# A nanobody against the strand and helix face of PqqD

The surface covered by this nanobody lay where a β-strand of the target ran beside a helix. The strand offered an exposed backbone edge, the helix carried charged side chains and a tyrosine, and hydrophobic residues lay between them. The target was coenzyme PQQ synthesis protein D (PqqD) from Intrasporangiaceae, possibly a single domain of it. All structures and binding changes described here were computational predictions, and none was observed experimentally.

Target sequence: MKVQRWEATDELLRDGEAAILIRGNVVRLTELSTVIYLLTDRAIDVRDLADQLESRFGVPTDDSTLRKTNDAVAELIRYGILRRA

Starting nanobody: QVQLQESGGGLVQAGGSLRLSCAASGRTISNYDVGWFRQAPGKEREFVATVGAGGSITVYADFVKGRFTLSRDNAKNMVYLQMNSLKPEDTAVYYCGAERPSRTFYRLGGFDYWGQGTQVTVSS

Here is the predicted structure of the unmutated complex.
Amino acid sequence: MKVQRWEATDELLRDGEAAILIRGNVVRLTELSTVIYLLTDRAIDVRDLADQLESRFGVPTDDSTLRKTNDAVAELIRYGILRRA
Amino acid sequence: QVQLQESGGGLVQAGGSLRLSCAASGRTISNYDVGWFRQAPGKEREFVATVGAGGSITVYADFVKGRFTLSRDNAKNMVYLQMNSLKPEDTAVYYCGAERPSRTFYRLGGFDYWGQGTQVTVSS
């Protein structure tokens, strides 16, 4: 599955966390979700996304990198931040 | 079944602060989207803020302008709305709500479970 972010009206990045303006709402992202947002400027396969996240944050000790990535992506799609591409 | 009860409303002067609390019972809200709507007299209920079940995202309506902060304490099964720099136009009944996440688009129009509301009145 490939995913890509929707274009924001404006973005602010502070201490590794983004605040973005999308469709009249202010959306605040965690550090992990912010990196996902930055890496999805162009369409990317979720498996490749997970590999890049693992490189930056390390391997989770209590979960798979791919499963955590899929869960975060699903939430961001549900909130209209990402889309399937 | 989730049951929700708001508290913390009241009368406050413009520029003041209030902290609204929402106590959940029946089930833990740790796997729910939770948030706040408000309704002023003669107006439709409007979205204020929501925090996602997965902890990845918090969304605020544009009119909030950084004045409100939504938080949750899953251990206490509580949701909070810290409201600062209050204005007379913030006068409304504030409702907390909860919704099970779905794999479809987030609904800004409502929740599956609602509290009974708490009145916030901001005098000039």

Residues are numbered sequentially along each chain, without an antibody numbering scheme. In the starting model, the binder's CDR2 and adjoining framework ran along target residues G24 to T30 and reached across to the helix bearing E75, R78 and Y79. CDR1 and CDR3 also met that helix. Each mutant was built from the best design so far, called the incumbent, and compared with it. All substitutions were in the binder.

## CDR1 and CDR3 beside the helix

The first mutant carried F111Y, which added a hydroxyl to a CDR3 phenylalanine that had no lasting contact with the target. It was predicted to be harmless, with no real gain, and was not kept. The tyrosine made no lasting contact either, so its hydroxyl apparently had nothing on the target to work with.

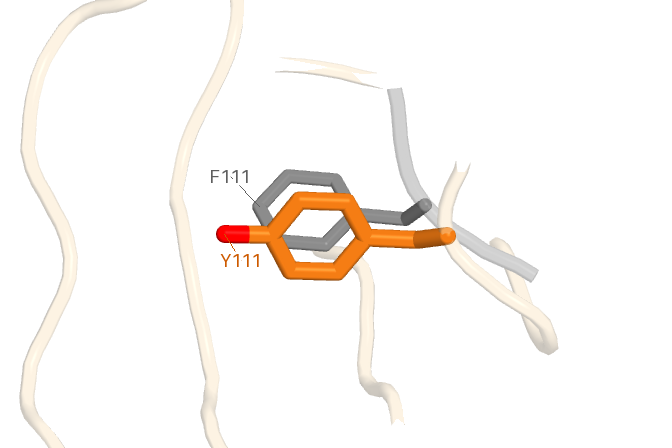
F111Y is shown in the close-up colours of gray for the old side chain, orange for the new and blue for the target, although no target residue is near enough to appear here. Dashes in these pictures mark polar contacts in a single prediction; the text counts only contacts that most of the models share.

D33Q replaced a CDR1 aspartate with a longer, neutral amide. The aspartate had formed a salt bridge with target R78 and had both hydrogen-bonded to and packed against target Y79, while lying near the like charge of target E75. The prediction was strongly harmful, and no reliable complex emerged. Any relief of repulsion from E75 was probably outweighed by the lost salt bridge or the extra length.

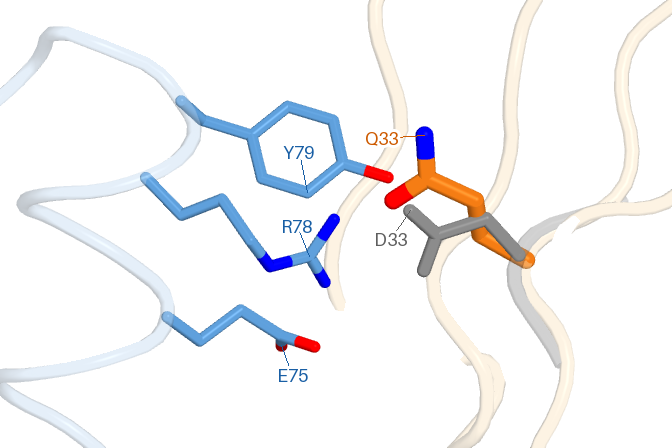
D33Q is laid onto the earlier design's pose beside target E75, R78 and Y79.

S102A removed the hydroxyl from a CDR3 serine that only grazed target R78. This was predicted to be harmless, and the incumbent stood. Alanine grazed R78 in the same way, suggesting that the hydroxyl had contributed little.

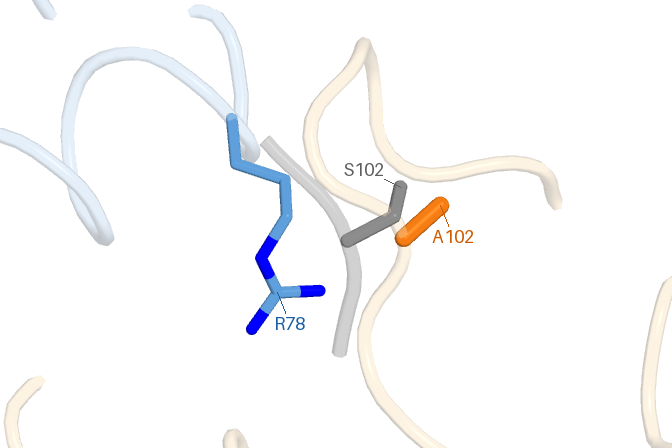
S102A is shown with target R78.

Next door, R103W put a tryptophan in place of an arginine that also had only slight contact with target R78. The substitution was predicted to be very harmful, leaving the binder without a dependable pose. So slight a contact did not explain the loss. The arginine may have supported the loop or complemented nearby acidic groups, or the rigid indole may have fitted poorly.

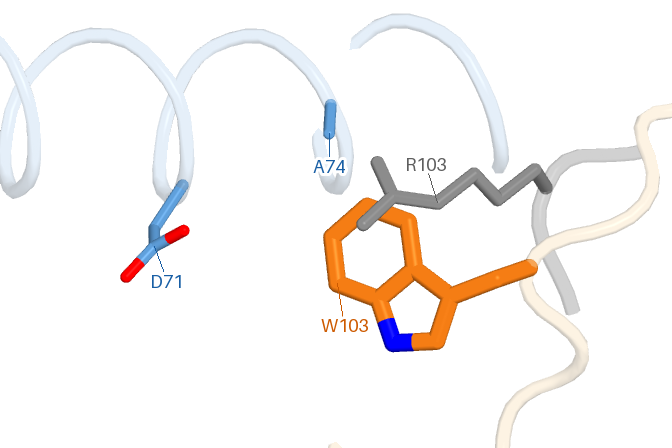
R103W is laid onto the earlier design's pose near target D71 and A74.

D33K reversed the charge of the aspartate that held target R78 and Y79. It too was predicted to be severely harmful, and the complex could not be modelled with confidence. Lysine might in principle have paired with target E75, but it would also have brought a long, positive side chain toward R78. Together with the glutamine result, this suggested that R78 was the more important charge to complement.

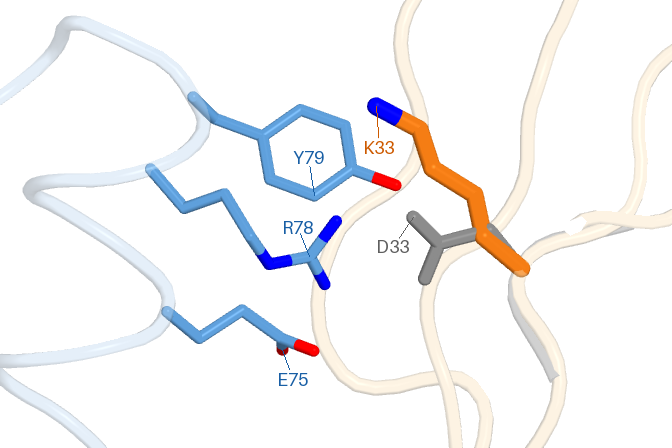
D33K is laid onto the earlier design's pose with target E75, R78 and Y79.

F105P exchanged a CDR3 phenylalanine, which just brushed target R78, for proline. The mutant was predicted to be helpful and became the incumbent. P105 packed against target Y79, and the binder's Y106 gained a hydrogen bond to target N25. Proline restricts backbone rotation and presents a compact nonpolar ring, so it plausibly settled the loop closer to the target than the larger residue had.

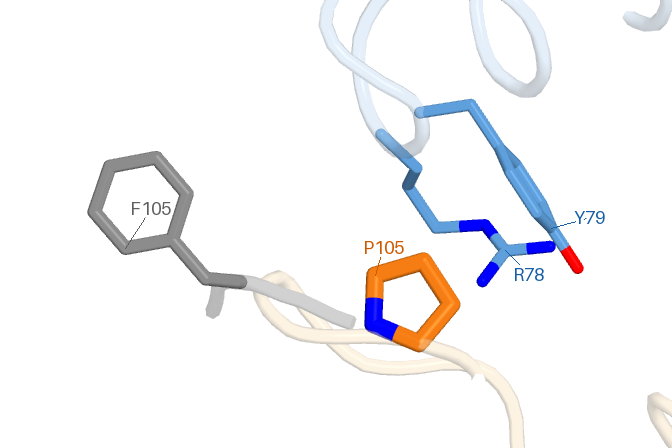
F105P is shown with target R78 and Y79, with the old binder laid onto the new pose.

## CDR2 between strand and helix

I57W enlarged a CDR2 isoleucine that nestled among target V27, L29, E75, L76, Y79 and I81. The predicted effect was very harmful, with no trustworthy placement of the binder. This largely hydrophobic pocket between strand and helix was probably too small for an indole.

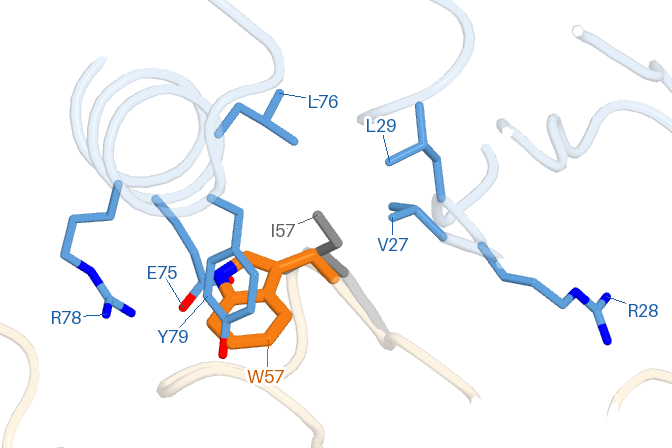
I57W is laid onto the earlier design's pose among target V27, R28, L29, E75, L76, R78 and Y79.

I57P put a smaller residue in place of the same pocket-filling isoleucine. This was also predicted to be strongly harmful and gave no reliable complex. Proline would reach less deeply and could distort the backbone next to the binder's T58, which paired with target R28. Both replacements were nonpolar, so the pocket seemed to select for shape as well as hydrophobicity.

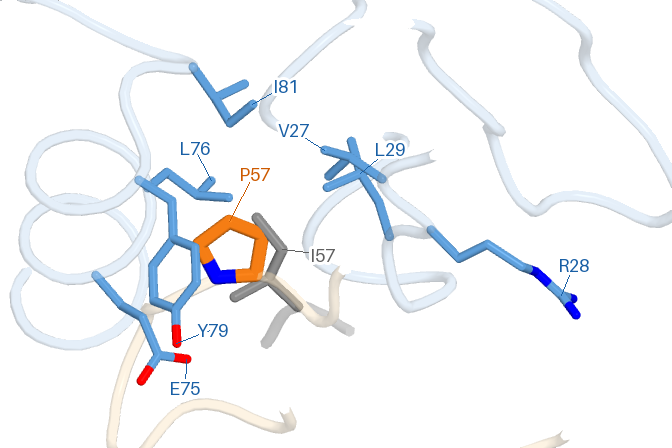
I57P is laid onto the earlier design's pose among target V27, R28, L29, E75, L76, Y79 and I81.

G52R introduced a long, charged side chain at a glycine that lightly touched target E75 and Y79. A severely harmful effect was predicted, and no credible pose remained. Although arginine can pair with glutamate, the loop probably lay too close to the helix here to admit it. Light contact by a glycine need not mean that there is room to spare.

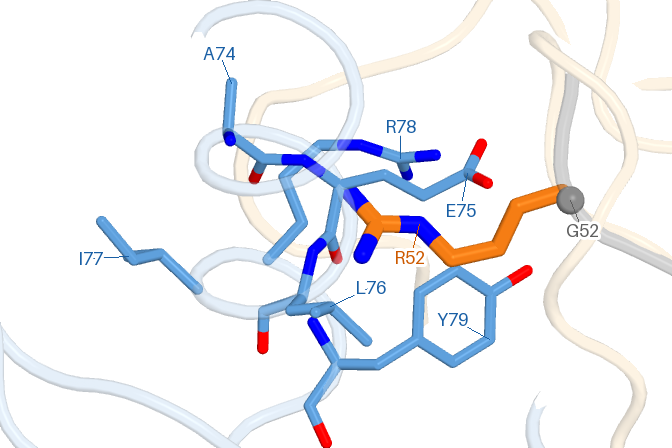
G52R is laid onto the earlier design's pose against target A74, E75, L76, I77, R78 and Y79.

S56G removed a serine side chain that, in the incumbent, rested against target E75. The serine's backbone was hydrogen-bonded to the backbone of target T30 and to target S33 and E75. The substitution was predicted to be helpful and was carried forward along with F105P. Glycine kept these backbone bonds, although the side-chain packing disappeared, as did a backbone hydrogen bond from the binder's G55 to E75. The contacts alone therefore did not explain the gain, but glycine may have let the turn form its bonds with less strain.

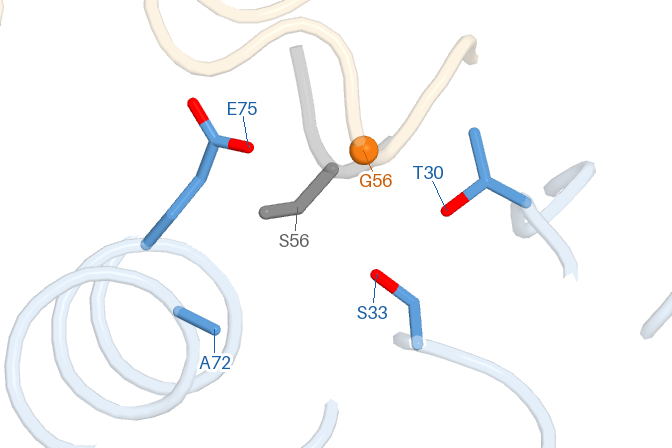
S56G is shown with target T30, S33, A72 and E75.

The next mutant combined G54L with F111Y. G54 had met the target through a backbone hydrogen bond to E75, while F111 still had no lasting contact. Together the substitutions were predicted to be helpful, and both entered the incumbent. L54 kept the backbone bond and packed against target D71 and E75, whereas Y111 remained clear of the target. Even acidic side chains have nonpolar carbons that a leucine can cover. This packing was a plausible source of the gain, since F111Y had been neutral earlier, but G54L was never tested alone.

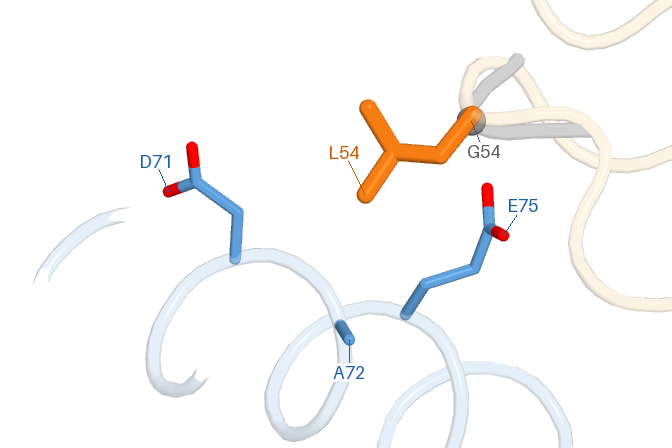
G54L is shown with target D71, A72 and E75.

A53Y placed an aromatic ring on an alanine whose backbone was hydrogen-bonded to target E75. It was predicted to be harmless but no better, and was not adopted. Tyrosine preserved that bond and added no contact, which suggested that the position had room for a side chain but little for it to grip.

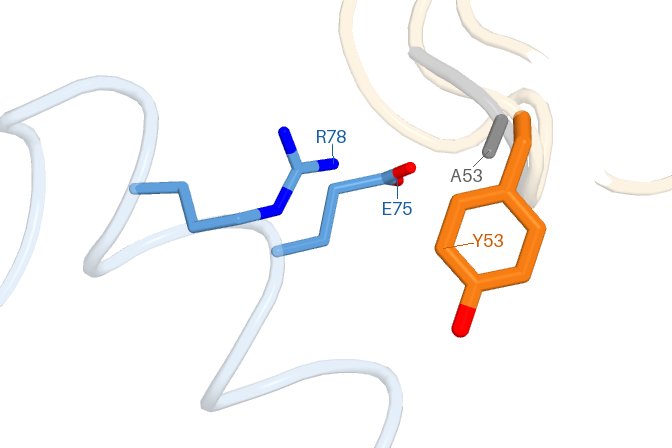
A53Y is shown with target E75 and R78.

## Around the target's R78

D33G stripped away the side chain that bridged to target R78 and hydrogen-bonded to target Y79. The predicted outcome was harmful, though less so than with glutamine or lysine, and the incumbent stayed. G33 only skimmed Y79, and the binder also lost the packing of T50 on Y79 and of P101 on R78. In their place, the binder's E99 formed a salt bridge with R78 and the backbone of its R100 hydrogen-bonded to that arginine. The vacant space may have allowed a partial rescue that longer side chains would have obstructed.

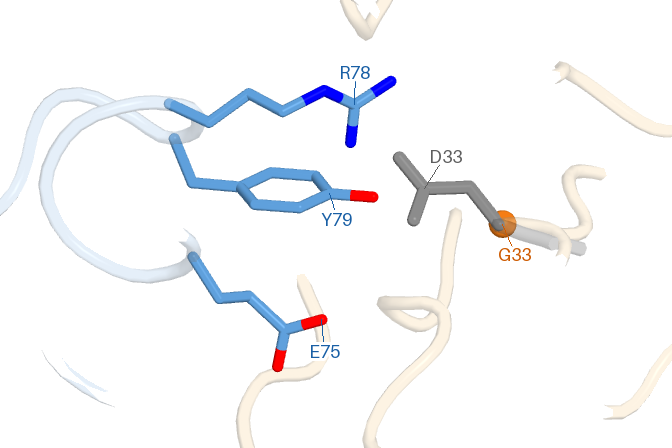
D33G is shown with target E75, R78 and Y79.

A53Y was then paired with S102T. In this incumbent, the backbone of A53 bonded to target E75 and that of S102 to target R78. The pair was predicted to be harmless, without benefit, and neither substitution was kept. Y53 again retained its bond, while T102 merely brushed R78. As A53Y alone had changed little, the hydrogen bond from position 102 appeared to be dispensable.

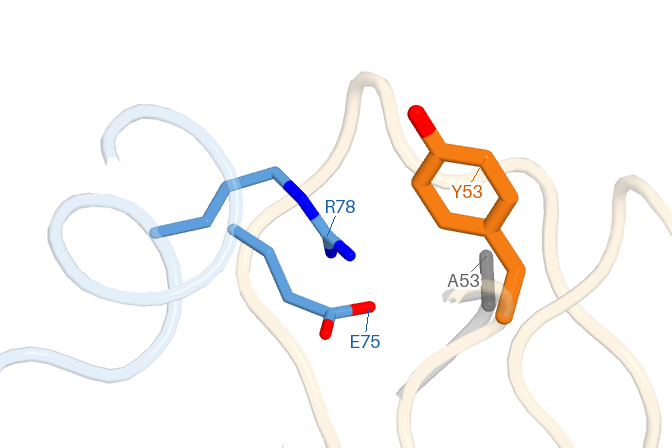
A53Y, from the double mutant, is shown with target E75 and R78.

## The strand pairing and its surroundings

T58A shortened a threonine that paired, backbone to backbone, with target R28. The prediction was again harmless with no improvement, so threonine stayed. Alanine made the same pairing, as might be expected of an interaction that used only main-chain atoms.

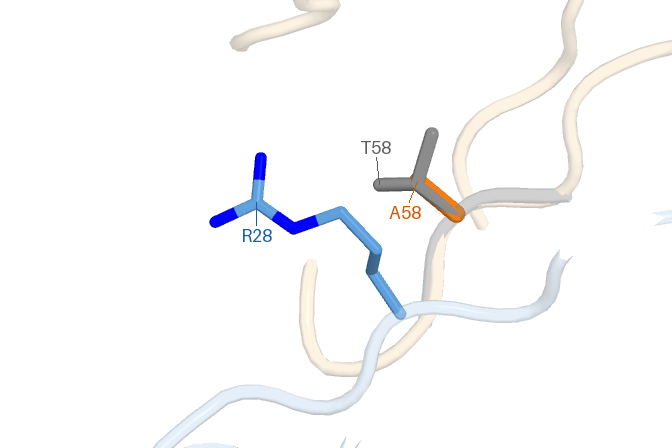
T58A is shown with target R28.

G56P and P105S were introduced together. G56 had made backbone hydrogen bonds to target T30, S33 and E75, and P105 by now packed on target R78 as well as Y79. The combination was predicted to be very harmful, and no dependable complex was obtained. Proline lacks a backbone NH and could have disrupted the bonded turn, while serine would have given up the ring and its restraint on CDR3. Their separate effects could not be told apart.

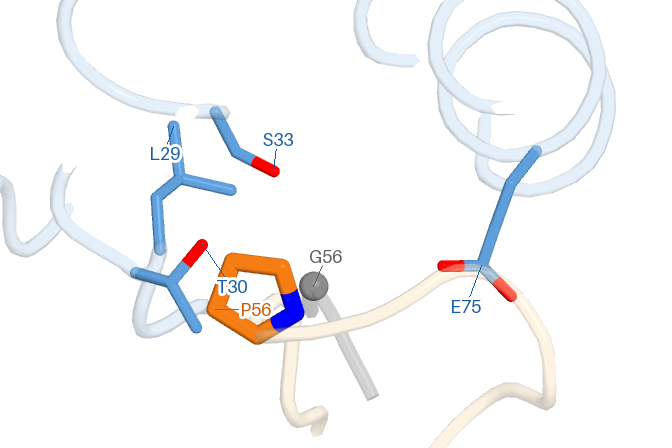
G56P is laid onto the earlier design's pose with target L29, T30, S33 and E75.

V51W enlarged a CDR2 valine that had only marginal contact with target Y79. This mutant was predicted to be harmful and was set aside. Tryptophan touched Y79 no more closely, but the binder's I57 lost its packing on target L76, and its S102 lost the bond to target R78. The binder's D62 recovered a backbone pairing with target G24 seen in the starting model. The added bulk probably acted indirectly, shifting the loop that seated I57.

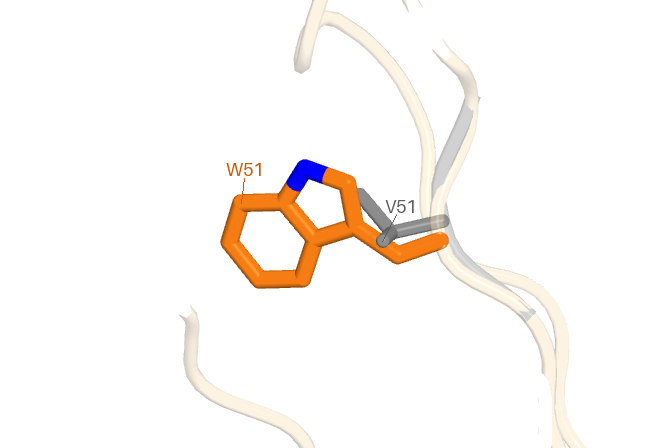
V51W is shown without target residues, as none is close enough to be drawn.

D33Y set an aromatic side chain where aspartate had engaged target R78 and Y79. It was predicted to be strongly harmful, yielding no reliable pose. Tyrosine can stack with arginine or another tyrosine, but here it probably crowded the site while sacrificing the charge. Every replacement at this position had removed the carboxylate, and those larger than aspartate had fared worst.

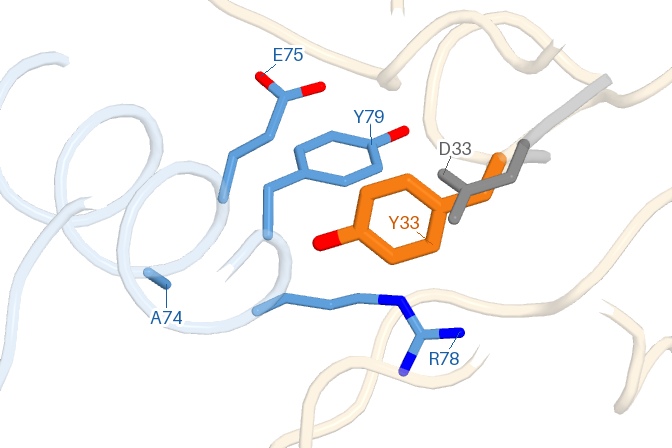
D33Y is shown with target A74, E75, R78 and Y79.

## The whole interface

The best design carried G54L, S56G, F105P and F111Y. It was predicted to bind far better than the starting nanobody, and its interface was modelled with confidence. The original CDR1 contacts and the CDR2 pocket packing survived, and in CDR3 both P105 and Y106 lay against target Y79.

Final nanobody: QVQLQESGGGLVQAGGSLRLSCAASGRTISNYDVGWFRQAPGKEREFVATVGALGGITVYADFVKGRFTLSRDNAKNMVYLQMNSLKPEDTAVYYCGAERPSRTPYRLGGYDYWGQGTQVTVSS

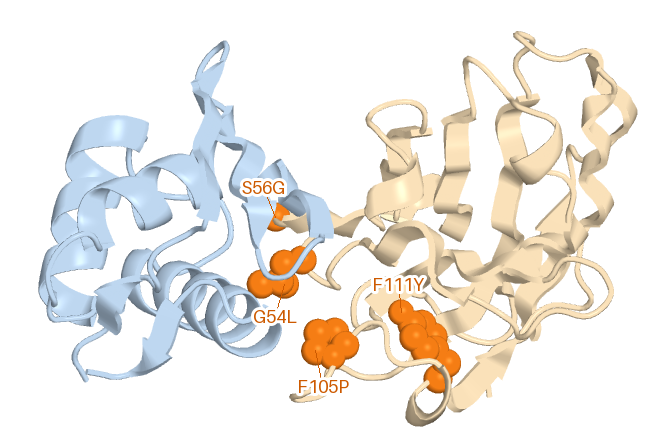
The final complex shows the target in pale blue, the binder in pale orange and the side chains that differ from the start as orange spheres.

## What PqqD wants from a binder

The predictions favored a short acidic side chain at binder position 33, facing target R78 and Y79, and a branched aliphatic one at 57, filling the pocket between strand and helix. Aspartate and isoleucine beat every alternative tried. Binder T50, V59, P105 and Y106 added packing around target Y79, with proline preferred to phenylalanine at 105.

Backbone hydrogen bonds carried much of the remaining modelled interface, joining binder positions 56, 58 and 60 to target T30, R28 and V26. Glycine was favored at 56, and leucine at 54, covering target D71 and E75, belonged to a favored pair of substitutions. The side chains tried at binder positions 53, 58, 102 and 111 made little predicted difference on their own.

The predictions argued against removing the charge at binder position 33, putting tryptophan or proline at 57, or introducing large residues at 51, 52 and 103, even though those sites made little direct contact. Proline at 56 was also suspect, though it was tried only in combination. Overall, the models favored an intact salt bridge, a closely fitted pocket and compact loop residues that let the backbone lie against the target.